Q: The target is a bacterial xylose isomerase-like TIM barrel domain-containing protein.

Target sequence: MRIVLPTITTTWDSDWREKIKEINCLRLEEAAIFPTCLEKKEREEMYRLLEESTLKRIPLVHLRGDMAPEEISYLKEKFQTEIFNIHSPKINFFSKKLESLKKEFYLENTRIPWDEEEVKEFAGLCLDISHLENDKRLHPEIFENDMKILKKYPIGCNHISAVKKKMFFSNNEWQYDCHKLESFSELDYLKNYDISLFASYIAIELENPIEEQLRAKEYILEILKEKERSK

Starting minibinder sequence: MSSIEKAKKVVKEYFVERGINLSQLLQETSIDVIIEYLAEEYPELDEDAQNILRSFLEKAKEIRKSKGSEELQKFEDEFISS

This is the structural model for those sequences.
Amino acid sequence: MRIVLPTITTTWDSDWREKIKEINCLRLEEAAIFPTCLEKKEREEMYRLLEESTLKRIPLVHLRGDMAPEEISYLKEKFQTEIFNIHSPKINFFSKKLESLKKEFYLENTRIPWDEEEVKEFAGLCLDISHLENDKRLHPEIFENDMKILKKYPIGCNHISAVKKKMFFSNNEWQYDCHKLESFSELDYLKNYDISLFASYIAIELENPIEEQLRAKEYILEILKEKERSK
Amino acid sequence: MSSIEKAKKVVKEYFVERGINLSQLLQETSIDVIIEYLAEEYPELDEDAQNILRSFLEKAKEIRKSKGSEELQKFEDEFISS
């Protein structure tokens, strides 16, 4: 059985404090958090608010490369976090203090192809299926590389975002994948991927309000249910 | 080489030649940690050059937050080439 999680995102444009208020109003007990845009003091505030929230578990956390090992232990103990994903040290800062913990982290596909020698140092893969679809459309050499890697290494979690019908310019590049969902049809690309690419924990990586993410969750679950029938 | 030239060289080598995305790095890494790391990687980066680099990174983060990634890219390019 797969668990699809709404996510408290912290990108430049997100209002993560409002998302925590939504969680409390909806009395949700599980969510993912992506505290990547928060500096240490802001993460400390977030954790205080989360400890007072209705959440009982935070199964999946997107780490920053500058986090201390103690912060990871805190998440495991306080929120029963099971899955940690991180960006590649080749394109992001990665603290020497985290080197001994690599085997506990899942490496996310991003704007570069997975490097197999790097992947071997980690627990396995975090597959962002929206990034994979973007690569399929715009960077077929990356897509082909990453599909080979996906056959060889375990997928510990997924990220799912919207994929637009038309590419747009953002972050100094053209792309289809987007953290803002405007139509459920922007999730239809998921129908084209084999069920074996979907992990036990799936985070909805959207800037949308939690209520909208919950509707997206139901849409995603129906897609997955149909794939299981077609096995 | 002056301290400003040292700072510009490091920005060019780290963000352009190695391809580290400035916007992504500023989003996920504190400026204090970035400076500490770069000072270890580039020993020629003396205290004055580190202060110049800190000022650059602080301004870059403000630009990214208020104006977006295209304006940040222009700011990075101008710093290297000025």

A: Every structure and outcome here is a prediction, with no binding measurements behind it.

Q: The first trial is L26Y+Q73A. Binder L26 grazes target W12, and Q73 hydrogen-bonds to and rests against target N172. These edits would impair recognition of the target. True?

A: True, predicted recognition suffers badly. Y26 packs against W12, but A73 scarcely reaches N172. Despite gains elsewhere, binder L25, Q27 and E28 each lose a packing contact, suggesting a disturbed fit. Neither edit can be blamed alone.

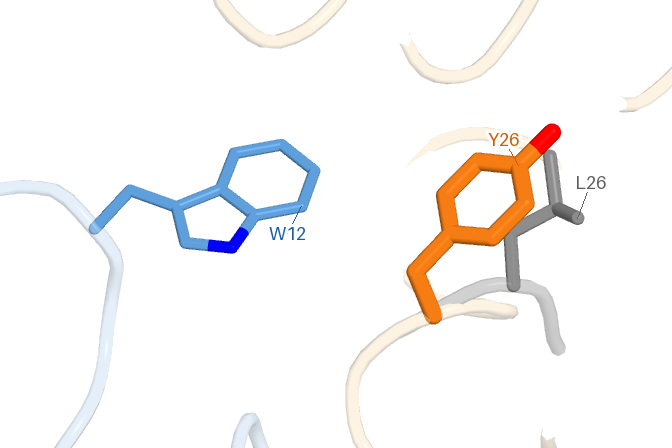
L26Y beside target W12, with the old side chain gray, the new one orange and target residues blue. These views use one predicted model apiece and draw its polar contacts as dashes; the text follows the consensus of the predictions, so the two can differ.

Q: Binder loop residue S30 makes a backbone hydrogen bond with target D66. What consequence does S30T have for binding?

A: Predicted binding becomes much weaker, with no reliable placement on the target. Threonine adds only a methyl group, so this loop may have little room to spare.

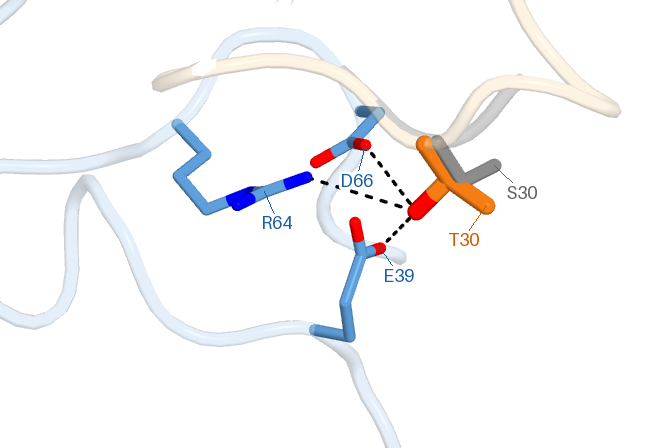
S30T with target E39, R64 and D66.

Q: Q27, in binder helix 2, lies against target W12 and C37. Tell me what Q27R does to affinity.

A: It raises predicted affinity, and this becomes the running best. Arginine keeps both contacts and hydrogen-bonds to the backbone of target T10. That extra reach probably helps, although binder S69 and Q73 lose some contacts.

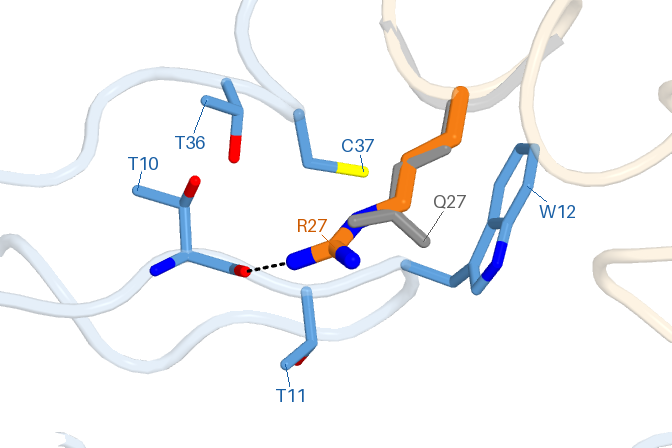
Q27R with target T10, T11, W12, T36 and C37.

Q: S69, in binder helix 5, now makes a backbone hydrogen bond with target N172. Is the S69F version a better binder than the running best?

A: No, they are predicted to be on par, so serine stays. The ring packs against target N171 and N172, but the hydrogen bond goes, as does some packing by binder I20 and T29. Gains and losses may cancel.

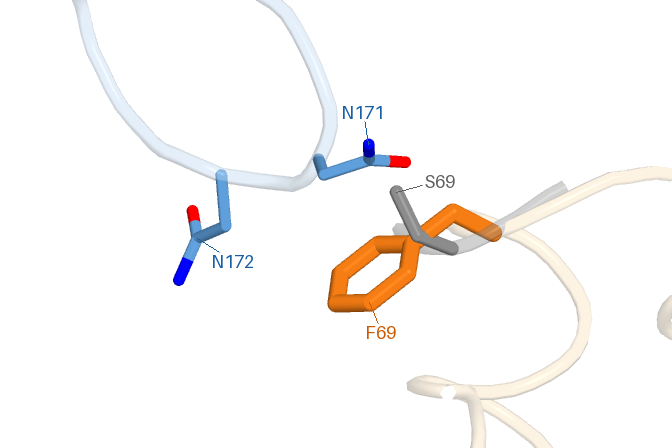
S69F with target N171 and N172.

Q: E40, in binder helix 3, forms a salt bridge with target K96. E40D would impair recognition. True?

A: Not true; predicted recognition stays about steady, and the edit is not kept. The shorter aspartate hardly reaches K96, suggesting that the bridge contributes little.

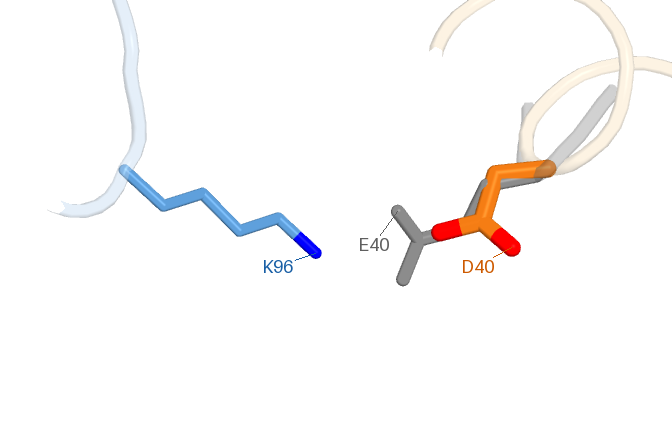
E40D with target K96.

Q: Binder E28, in helix 2, packs against target T36, hydrogen-bonds to H87 and N92, and makes a backbone hydrogen bond with target R64. What follows from E28Q?

A: Binding is predicted to weaken sharply, and no dependable pose emerges. Glutamine is similar in size but neutral, with a donor replacing one acceptor oxygen, so the carboxylate itself probably matters.

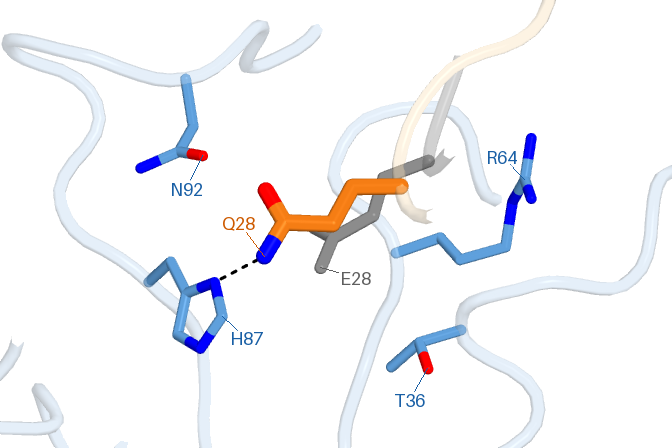
E28Q with target T36, R64, H87 and N92.

Q: Binder S30 bonds to target D66, and E70, in helix 5, rests on target F169. Tell me what S30H+E70L does to affinity.

A: It greatly lowers predicted affinity and leaves the pose uncertain. Histidine may crowd the loop, as threonine seems to, but leucine's share is unknown.

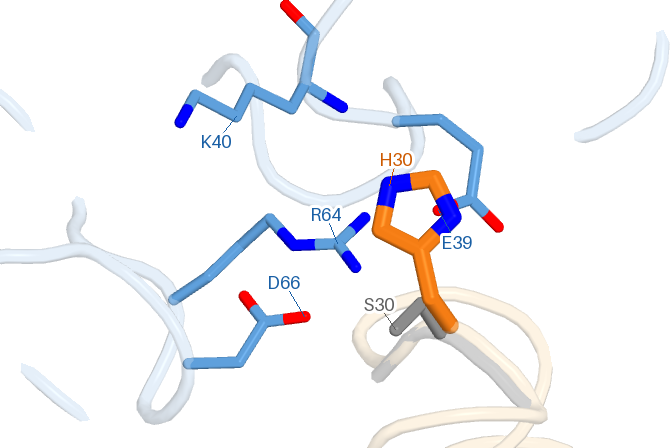
S30H laid onto the earlier design's pose, with target E39, K40, R64 and D66.

Q: V33, in binder helix 3, sits against target D66 and F93. Does V33R make a better binder?

A: No, a far poorer one in the predictions, without a convincing pose. Arginine could in principle pair with D66, but a long, charged chain probably fits badly where compact valine meets the F93 ring.

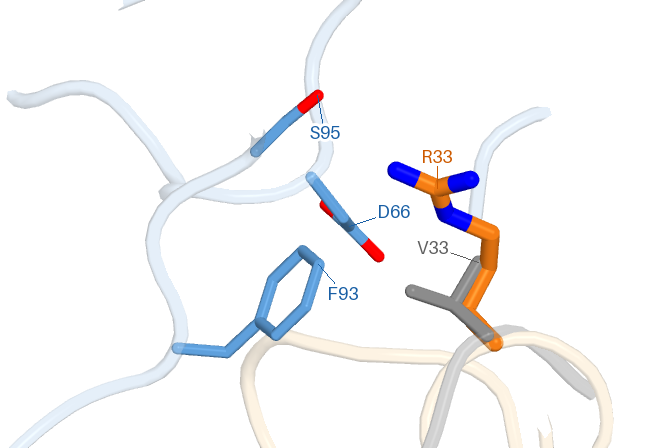
V33R laid onto the earlier design's pose, with target D66, F93 and S95.

Q: E70G removes the binder side chain resting on target F169. That would impair recognition. True?

A: Not true; modelled recognition is about the same, and the running best stands. Glycine makes no lasting target contact, so this packing appears dispensable.

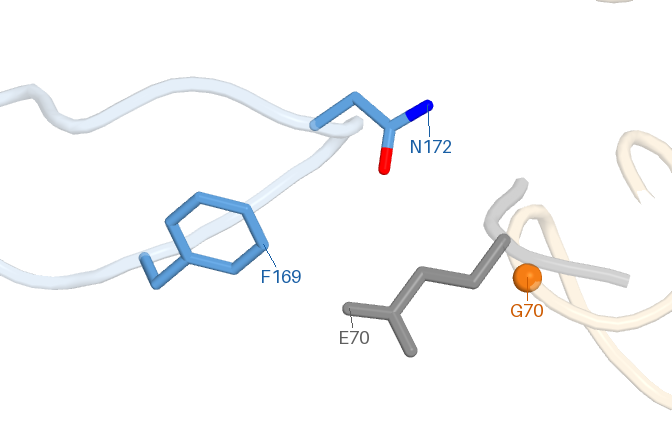
E70G with target F169 and N172.

Q: Binder L25, in helix 2, packs against target F93. Binder R64, in helix 4, lies on target W12 and hydrogen-bonds to N171. What consequence does L25K+R64Q have?

A: Predicted binding becomes far weaker, with no trustworthy pose. Lysine may sit poorly beside F93, or glutamine may fail to replace arginine's contacts; the trial cannot separate these.

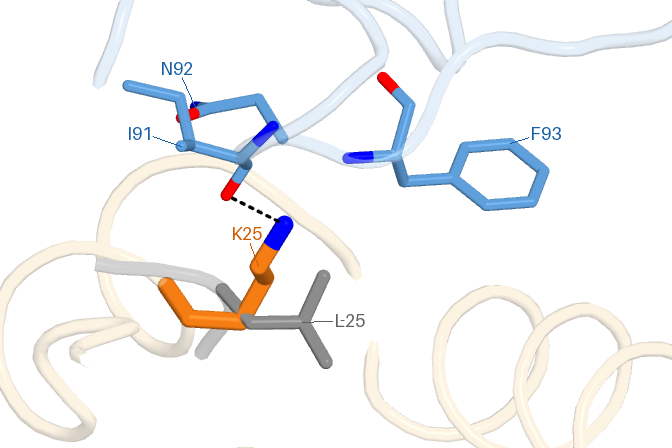
L25K with target I91, N92 and F93.

Q: Tell me what S30K, at the binder's backbone bond to target D66, does to affinity.

A: It lowers expected affinity steeply, and the binder finds no secure placement. Even a charge complementary to D66 does not help, consistent with a need for a small residue.

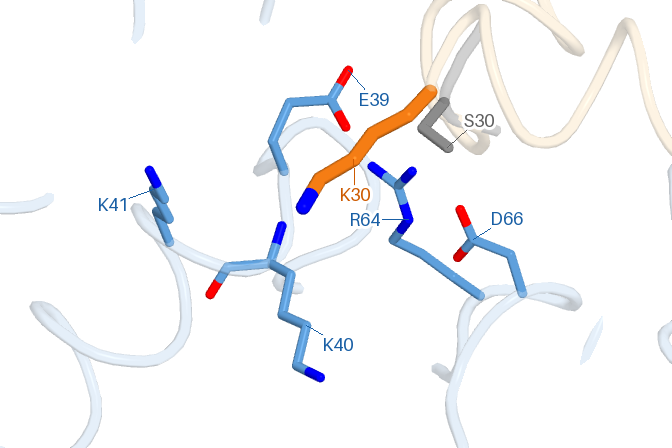
S30K laid onto the earlier design's pose, with target E39, K40, K41, R64 and D66.

Q: Binder R27 touches target W12 and C37 and bonds to the T10 backbone, while E40 pairs with target K96. Is R27K+E40L better than the running best?

A: No, it is predicted to be much poorer, and its pose is unreliable. Lysine lacks arginine's flat, multi-donor tip, and leucine cannot form a salt bridge. Since E40D is tolerated, R27K is a suspect, but it is not tested alone.

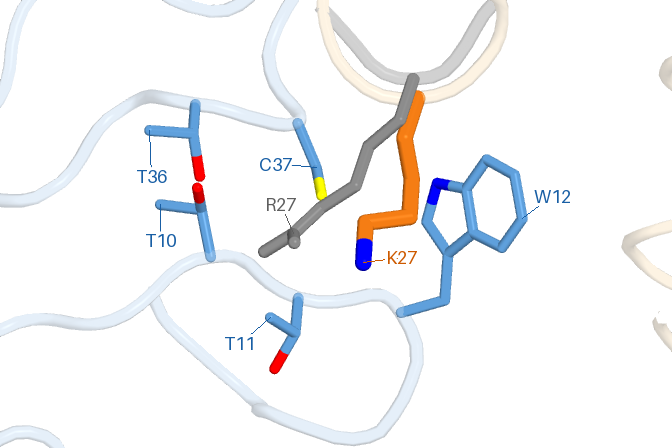
R27K with target T10, T11, W12, T36 and C37.

Q: Binder E28 contacts target T36, R64, H87 and N92. K61, in helix 4, lies on target W12 and forms a salt bridge with E39. E28T+K61W would impair recognition. True?

A: True, and severely so in the model, which settles on no clear pose. Both charges disappear, probably taking their polar contacts with them, and tryptophan's bulk may add to the cost.

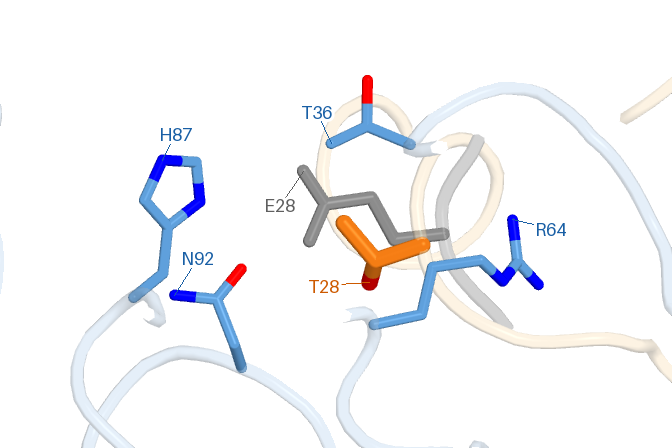
E28T with target T36, R64, H87 and N92.

Q: What consequence does E28T+E70R have, changing that same binder glutamate and the one on target F169?

A: Predicted binding becomes weaker, though a pose survives. T28 keeps the contacts with target T36 and R64 but loses the bonds to H87 and N92, while R70 only brushes F169. Given the tolerance of E70G, the lost bonds are the likelier cause.

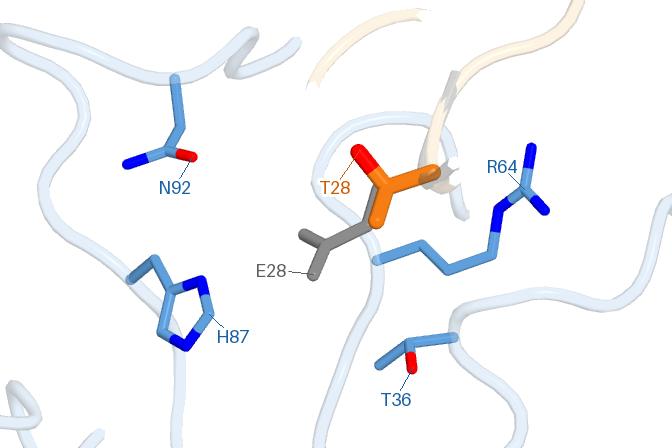
E28T with target T36, R64, H87 and N92.

Q: Binder Q24, in helix 2, hydrogen-bonds to target H87, and loop residue T29 packs against D66 and F93. Tell me what Q24E+T29N does to affinity.

A: Computed affinity falls a long way, with no credible pose. Glutamate adds a negative charge near binder E28, and asparagine lacks threonine's methyl for packing. Either could be responsible.

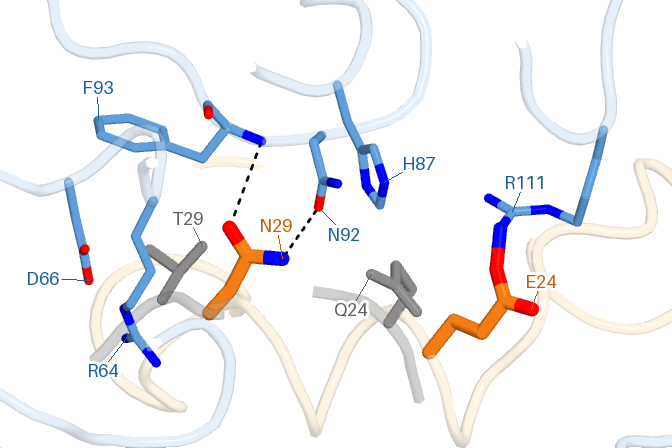
T29N and Q24E with target R64, D66, H87, N92, F93 and R111.

Q: Binder L25 rests on target F93, while I35, in helix 3, has no lasting target contact. Is L25N+I35V a better binder?

A: Yes, it is the better binder by prediction and becomes the running best. N25 hydrogen-bonds to the backbone of target I91 and F93 and packs against N92. Binder N21 gains a backbone-to-backbone bond with I91, S69 regains packing on N171, and the E40 salt bridge goes. V35 stays clear of the target. Asparagine's short amide plausibly suits this loop's backbone, though the two edits are not tested separately.

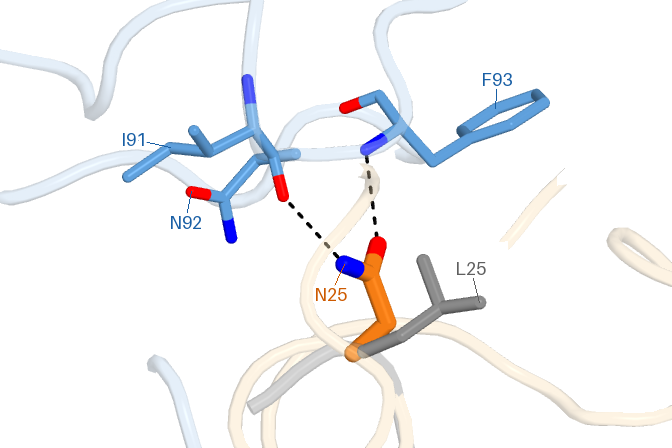
L25N with target I91, N92 and F93.

Q: Binder loop residue G19 skims target K90 and I91, and S30 bonds to D66. G19E+S30M would impair recognition. True?

A: True, predicted recognition is heavily impaired. M30 keeps the D66 bond and adds packing on target E39, but E19 makes no stable contact. Binder N21 loses its I91 bond, and N25 and E70 lose some packing. Extra bulk at 30 or the loss of glycine's flexibility may shift the fit.

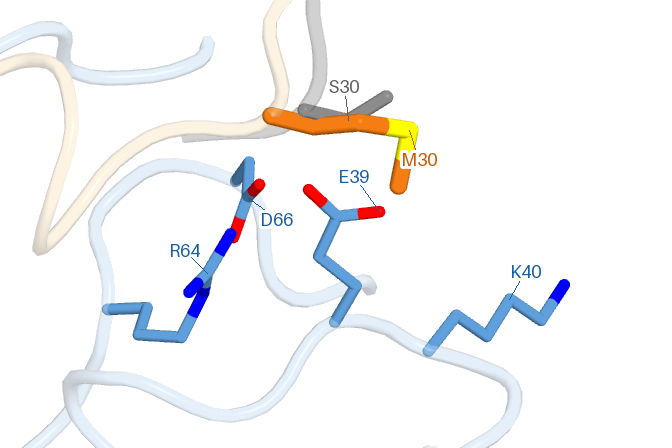
S30M with target E39, K40, R64 and D66.

Q: Which design is best overall?

A: The one carrying L25N+Q27R+I35V, which is predicted to bind far better than the start, with a confidently modelled interface.

Final sequence: MSSIEKAKKVVKEYFVERGINLSQNLRETSIDVIVEYLAEEYPELDEDAQNILRSFLEKAKEIRKSKGSEELQKFEDEFISS

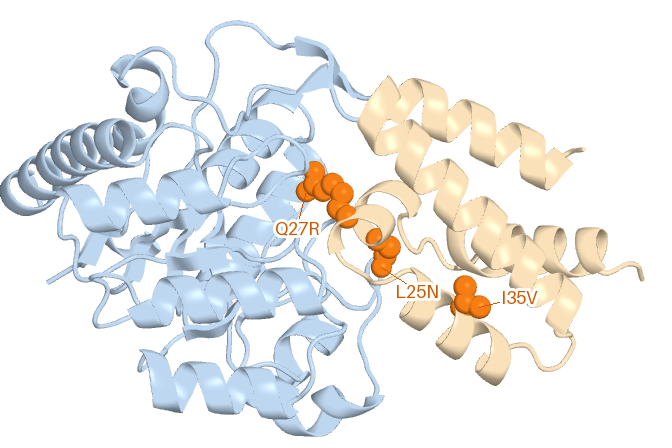
The final complex, with the target pale blue, the binder pale orange and side chains that differ from the start as orange spheres.

Q: What does this target want from a binder?

A: The predictions favor a core built on binder helix 2 and the following loop: glutamate at 28 for target H87 and N92, small serine at 30 beside D66, and asparagine at 25 for the backbone of I91 and F93. Arginine is favored at 27 against W12, although its T10 bond is absent from the final model.

Compact valine at 33 suits target F93, which binder T29 and Y37 also cover. Binder Q24 bonds to H87, and K61, R64 and K65 lie against W12, but none of these four is tested alone.

Binder positions 40, 69 and 70 each tolerate an edit without predicted gain. The predictions argue against enlarging residue 30, removing the carboxylate at 28 or putting a long, charged side chain at 33.